# Mutating a minibinder against gamma-glutamylcyclotransferase

The target is gamma-glutamylcyclotransferase from *Adonisia turfae*.

Target sequence: MIHGNSEQFYYFAYGSCMCPVDLKRSLRENTHPYVIGPAQLKGYRLGFFRYSRRRQCGVLDIMHTPGATVHGVLYSLPWHLSALLDHREEGYVHHPVTIECRGKTFSNTRTYTVLEKLGHEHAPSDWYFDVVMRGALTCGLPESYCWQLFAHMHGLQLQQQQAA

Starting binder: MSKKKIRNILKRFLSFFYLKLQRQGGDEVTKDEVKDLLLDDDDDDDEFIERFFDLFSKHFPPFAKSMRKHFLKN

Predicted complex (target, then binder):
């Protein structure tokens, strides 16, 4: 089991923070050197269970779901970035998880989740959709997962348009 | 679903997929074929959809099957 230490912590991103360019804007430095690689969180599923007033759209969250798997990006971040990351993730809370990456297991890995989840998903904006897709495809998540993620977000946008 | 809506969905996904191919050093023949399909302004909606699935069935058969299932359900 691999875990953080006094100099760095592990962070698992499954939404817009999978995009290093977008994450760089919040952390104010190039984040590519901190990328460990594509990673998996077993026992959870993705969902748009949060509405962001700042972004005016649904944003990604995770929910415990036996048998499901979330794909994302694993980072090793120095501790001086922790407060900037918390600021970016305002509205979420820390949630420790176990992450599989490159055949290794990372314990007590930080991710972010929402305690009070929406009863039904809220669609992302086109901007949020695009950032998530850029992160997923450019950071090496499996192609079939990237298509499923695309189809999920597209389906939500269609459903929300029809309901309006 | 109209053919125009299907084309727009597939073209949107294809643009992200091309970005992936550029960054991960994919096969040059496949990258050229994806680029040509993306930039071809002359295709009608049916022609684009046919070419898209021909391309993906050739290079990524299980992936193409999954994508076809999506449009049959929606």
């Amino acid at each position: 089991m691999i875990h953080g230490n006094s100099e760095q912590f592990y962070y698992f991103a499954y939404g817009s923070c999978m995009c290093p360019v977008d994450l760089k804007r919040s952390l104010r430095e190039n984040t590519h050197p901190y990328v460990i690689g594509p990673a998996q969180l077993k026992g959870y599923r993705l969902g748009f269970f949060r509405y962001s007033r700042r972004r005016q759209c649904g944003v990604l969250d995770i929910m415990h779901t036996p048998g499901a798997t979330v794909h994302g990006v694993l980072y090793s971040l120095p501790w001086h970035l922790s407060a900037l990351l918390d600021h970016r993730e305002e509205g979420y809370v820390h949630h420790p998880v176990t992450i599989e990456c490159r055949g290794k297991t990372f314990s007590n890995t930080r991710t972010y989740t929402v305690l009070e989840k929406l009863g039904h998903e809220h669609a992302p904006s086109d901007w949020y959709f695009d950032v998530v897709m850029r992160g997923a495809l450019t950071c090496g998540l499996p192609e079939s997962y990237c298509w499923q993620l695309f189809a999920h977000m597209h389906g939500l946008q269609l459903q929300q348009q029809q309901a309006a | 679903m109209s053919k125009k809506k299907i084309r727009n969905i597939l073209k949107r996904f294809l643009s992200f997929f091309y970005l992936k191919l550029q960054r991960q050093g994919g096969d040059e023949v496949t990258k050229d074929e994806v680029k040509d399909l993306l930039l071809d302004d002359d295709d009608d909606d049916d022609e684009f959809i046919e070419r898209f699935f021909d391309l993906f069935s050739k290079h990524f058969p299980p992936f193409a099957k999954s994508m076809r299932k999506h449009f049959l359900k929606n």

All structures here are computed, and every verdict on binding is a prediction drawn from a modelled interface, not a measurement.

## 1. What do R12K and F17Y do to the starting binder?

The pair is predicted to bind worse. The binder's Arg12 forms salt bridges with target Asp126 and Asp130 and lies against Phe129 and Phe150, while binder Phe17 only grazes the surface. Lysine keeps the charge but lacks arginine's flat, branched tip, which may suit this mix of acids and rings. The variant cannot be placed reliably, and the starting binder remains the current lead.

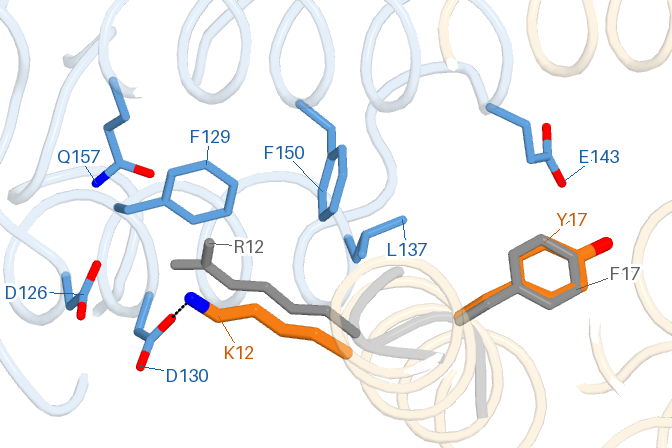
R12K and F17Y, with old side chains in gray, new ones in orange and target residues, including Asp126, Asp130 and Leu137, in blue. Here and below, any dashes link polar atoms that lie close in one sampled model; the text follows the consensus of the predictions, so the two can differ.

## 2. How do L19Q, K20Y, Q24T and H70L fare together?

Their predicted effect is negative. In the current lead, Lys20 pairs with target Glu143, Leu19 rests on target Thr138, and His70 meets target Trp147 and Ala151. Binder Gln24 is peripheral. Tyrosine cannot keep the salt bridge, but without a dependable model the cause stays open.

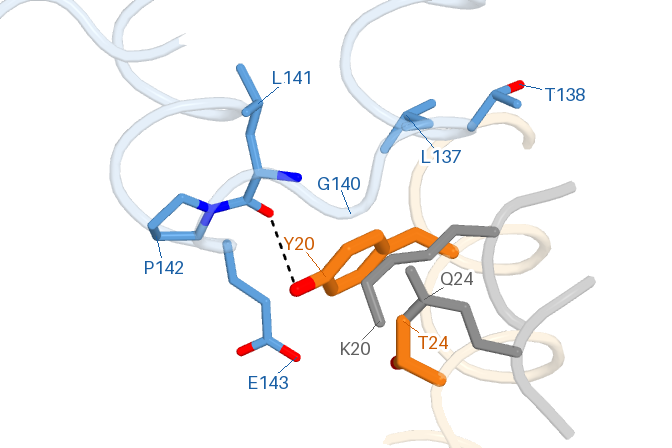
K20Y and Q24T near target Leu137, Thr138 and Glu143.

## 3. What happens with F16W and F63K?

The result is a predicted loss, with no settled binding position. Binder Phe16 sits among target Asp130, Met133, Arg134, Leu137 and Phe150, and binder Phe63 leans on target Glu143 and Trp147. Tryptophan may be too bulky for the first site, while lysine removes a ring from the second.

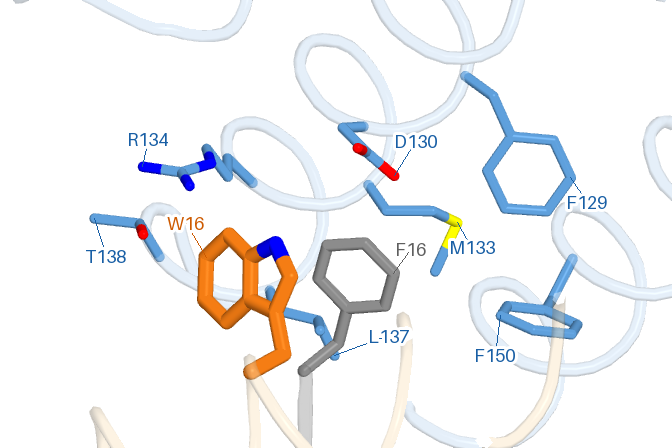
F16W among target Met133, Arg134, Leu137 and Phe150.

## 4. What comes of R12N, F16Y, R23K and H70P?

This variant is predicted to bind worse, and its contacts are uncertain. Asparagine cannot replace binder Arg12's salt bridges, tyrosine brings a hydroxyl to Phe16's largely nonpolar site, and proline may distort helix 4 where it meets target Trp147. Any of these could matter, as could replacing binder Arg23 beside target Thr138.

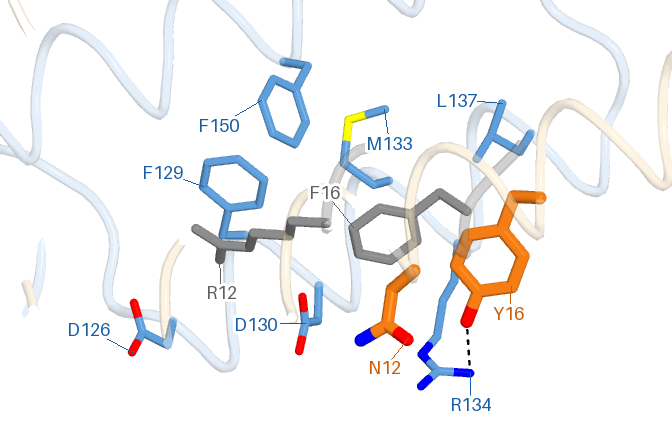
F16Y and R12N with target Asp126, Asp130, Met133 and Phe150.

## 5. How does the binder respond to I9L and F13W?

It is predicted to bind better and becomes the current lead. Binder Leu9 touches target Phe150 and His154, as isoleucine does. Binder Trp13 keeps phenylalanine's contacts with target Trp147 and Phe150 and also reaches Met133 and Cys146. The larger ring may help, or the benefit may come from leucine, which generally suits a helix better than isoleucine.

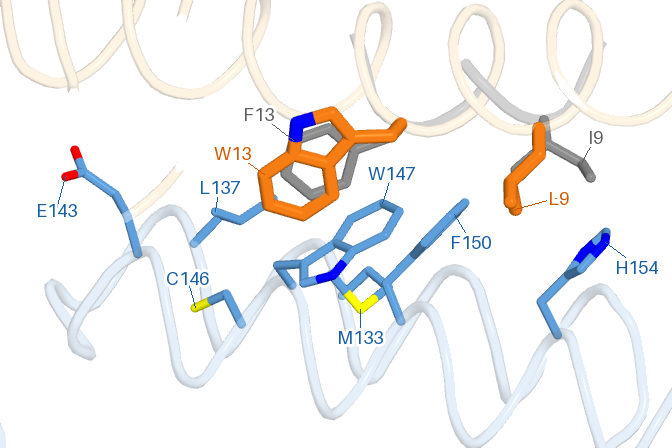
F13W and I9L against target Trp147, Phe150 and His154.

## 6. What is the effect of F16E and F60R?

The predicted effect is strongly negative, and no reliable complex emerges. Binder Phe16 lies against target Asp130, Met133 and Leu137, whereas binder Phe60, in a loop, only brushes target Glu143. F16E seems the likelier cause, since it puts a negative charge beside an acid and nonpolar side chains.

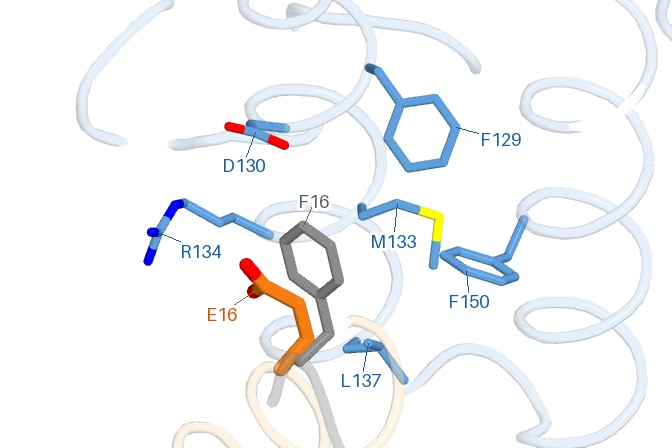
F16E laid onto the earlier design's pose, near target Asp130, Met133 and Leu137.

## 7. Where do R12K, F16I, F63Y and F71P take the design?

They bring a large predicted loss. All the replaced binder residues touch the target: Arg12 pairs with its Asp130, Phe16 covers its Met133, and Phe63 and Phe71 meet its Trp147. Losing the ring at 16 or putting proline in helix 4 could be costly, though the variant's placement is too uncertain to tell.

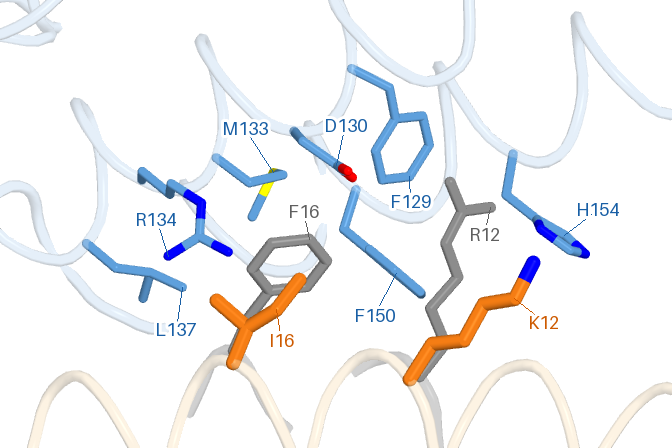
R12K and F16I overlaid on the earlier pose, with target Asp130, Met133 and Phe150.

## 8. What follows from F63Y, K65A, S66A and H70T?

This design is predicted to bind far better, and all four mutations are carried forward. Binder Ser66 hardly reaches target Trp147, but Ala66 settles against it and target Ser144. Binder Thr70 gives up histidine's contact with target Ala151 and forms a hydrogen bond to Trp147. Binder Tyr63 keeps only target Glu143, and position 65 has no lasting contact either way.

Elsewhere, binder Leu10 reaches target Trp147, and binder Arg12 trades its salt bridge with target Asp130 for a hydrogen bond to His154. Not everything looks favorable: binder Phe16 leaves target Leu137, and binder Arg23 nears the similarly charged target Arg134. Small side chains at 66 and 70 plausibly let helix 4 fit closely around the target's tryptophan, though no mutation is isolated. F63Y also appears in trial 7, so a group's outcome says little about any one member.

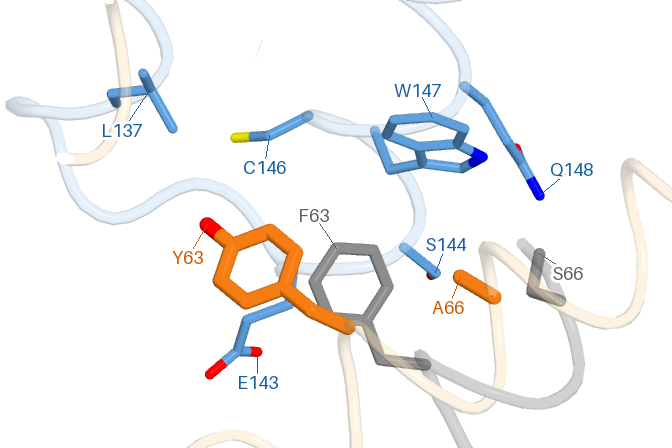
F63Y and S66A beside target Glu143, Ser144 and Trp147.

## 9. How do W13F, K20Q, D41K and P62K turn out?

They give a predicted gain, making this the current lead. Binder Phe13 retains target Trp147 and Phe150 but releases Leu137. Binder Phe16 shifts from target Phe129 and Asp130 to Arg134 and Leu137, and binder Leu9 adds target Ala151. Binder positions 20 and 62 still touch target Leu137 and Glu143, respectively, and 41 stays off the interface.

The smaller ring may let its neighbors repack, and Lys62 may suit the nearby acid, although no salt bridge appears. Tryptophan at 13 thus seems dispensable.

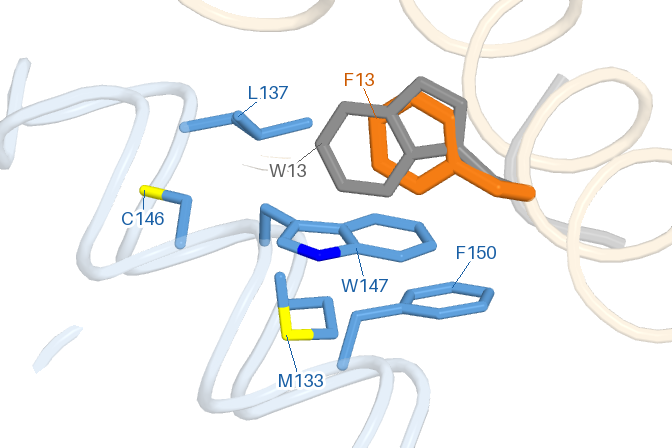
W13F with target Leu137, Trp147 and Phe150.

## 10. What about K5E and K73A?

Predicted binding is essentially unchanged, and the current lead stays. Neither binder position holds a stable contact with the target before or after, which probably explains why their charges matter little.

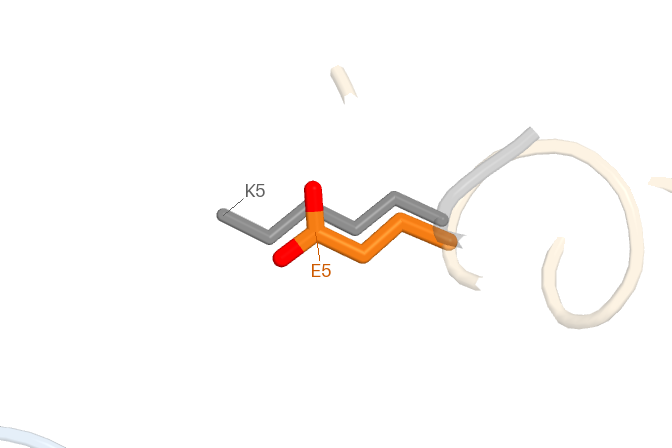
K5E, with no target residue close enough to draw.

## 11. What results from F13L, Q20N, Y63R and A66Y?

The variant is predicted to bind far worse and has no trustworthy bound structure. In the current lead, Phe13, Tyr63 and Ala66 all touch target Trp147, and Gln20 meets target Leu137. Removing rings at 13 and 63 while crowding one into alanine's place may spoil the fit around the tryptophan.

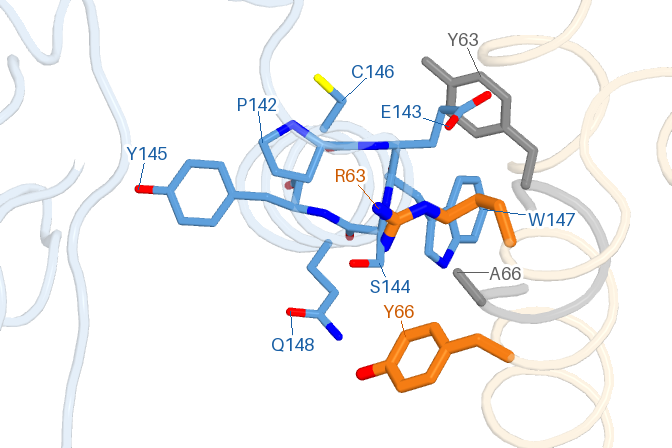
Y63R and A66Y laid onto the earlier pose, near target Glu143, Ser144 and Trp147.

## 12. How do L9I, Y63F, M67R and T70V affect the design?

The predicted loss is large. Each replaced binder residue contacts target Trp147. Valine resembles Thr70 in shape but lacks its hydrogen-bonding hydroxyl, and arginine puts a charge where Met67 offers a nonpolar surface. Both are plausible causes, but the new contacts cannot be established.

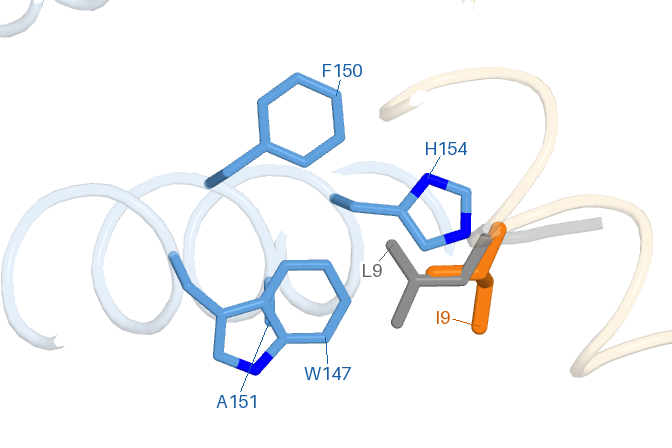
L9I overlaid on the earlier pose, with target Trp147, Phe150, Ala151 and His154.

## 13. What if L9I, Q20K, K62P and Y63F restore the starting residues there?

The predicted effect is negative. Binder Ile9 loses leucine's contact with target Ala151, and binder Pro62 only skims target Glu143. Binder Lys20 stays on target Leu137, while binder Phe63 adds target Cys146. Binder Phe16 slides from target Arg134 and Leu137 back to Phe129 and Asp130. This undoes much of the repacking in trial 9, suggesting that it is useful.

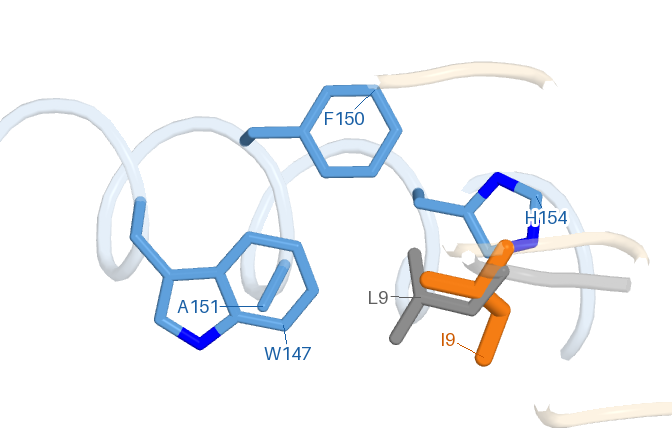
L9I beside target Trp147, Phe150, Ala151 and His154.

## 14. What do F16Y, R23N, A66Q and F71Y bring?

They bring a large predicted loss and an unresolved interface. Replacing binder Arg23 removes a positive charge near target Arg134, but any benefit is apparently outweighed. The new hydroxyls may be unwelcome where binder Phe16 meets target Met133 and Leu137 and binder Phe71 meets target Trp147. Glutamine may also be too long for binder Ala66's place.

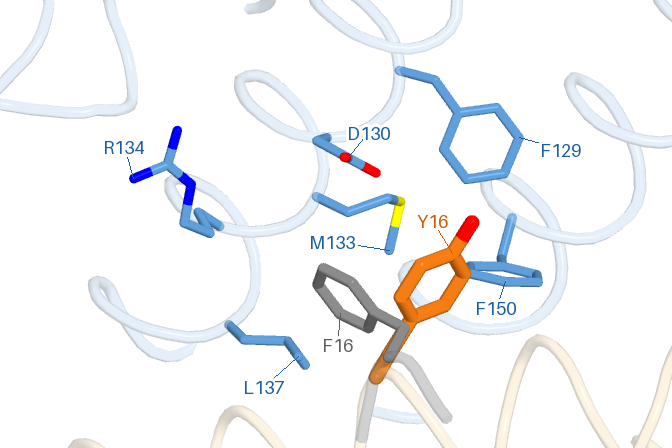
F16Y laid onto the earlier pose, among target Met133, Arg134, Leu137 and Phe150.

## 15. How does the pairing of R12H and D54K fare?

It is predicted to bind far worse, with no clear placement. Binder Arg12 forms a salt bridge with target Asp126, rests on Phe129 and Phe150, and hydrogen-bonds to His154 and Gln157. Histidine, shorter and mostly neutral, is unlikely to do all this. Binder Asp54 has no lasting target contact, so R12H is the stronger suspect.

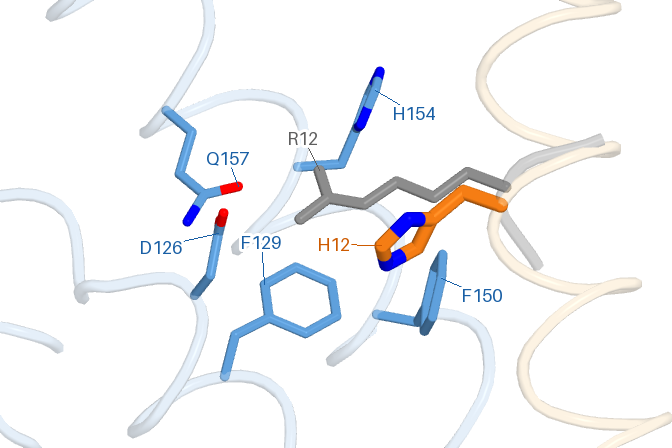
R12H overlaid on the earlier pose, with target Asp126, Phe129, His154 and Gln157.

## 16. What is the outcome of L9Q and F13A?

The predicted effect is strongly negative. Binder Leu9 and Phe13 both cover target Trp147 and Phe150. Making one polar and cutting the other to a methyl group probably strips away central nonpolar packing, though no reliable model shows this.

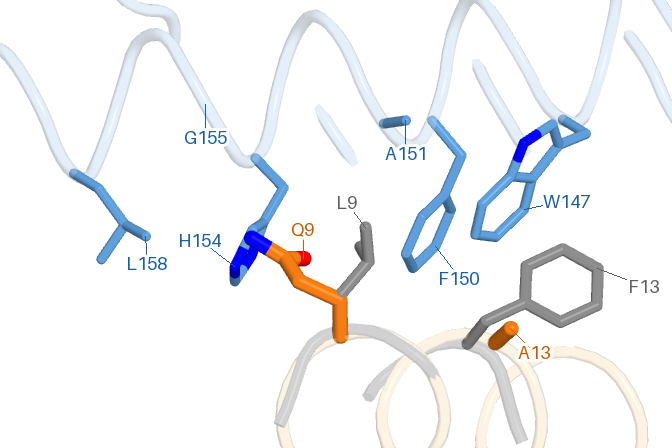
L9Q and F13A laid onto the earlier pose, against target Trp147, Phe150 and His154.

## What does this target want from a binder?

The best design comes from trial 9 and is predicted to bind far better than the start. It carries I9L, K20Q, D41K, P62K, F63Y, K65A, S66A and H70T.

Final binder: MSKKKIRNLLKRFLSFFYLQLQRQGGDEVTKDEVKDLLLDKDDDDDEFIERFFDLFSKHFPKYAAAMRKTFLKN

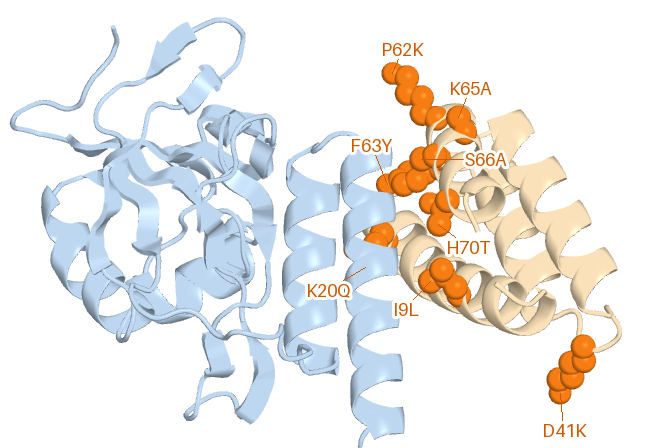
The final complex, with the target pale blue, the binder pale orange and side chains that differ from the start as orange spheres.

On binder helix 1, the predictions favor leucine at 9 and an aromatic ring at 13 over target Trp147 and Phe150, phenylalanine at 16 against target Met133 and Leu137, and arginine at 12 to reach target Asp126, His154 and Gln157.

On helix 4, they favor enclosing target Trp147 with a ring at 63, a small residue at 66, nonpolar side chains at 67 and 71, and a hydrogen-bonding threonine at 70.

They weigh against replacing binder Arg12 or Phe16, removing the ring at 13, making 9 polar, enlarging 66, or putting proline at 70 or 71. Because every trial combines mutations, each of these preferences is an inference.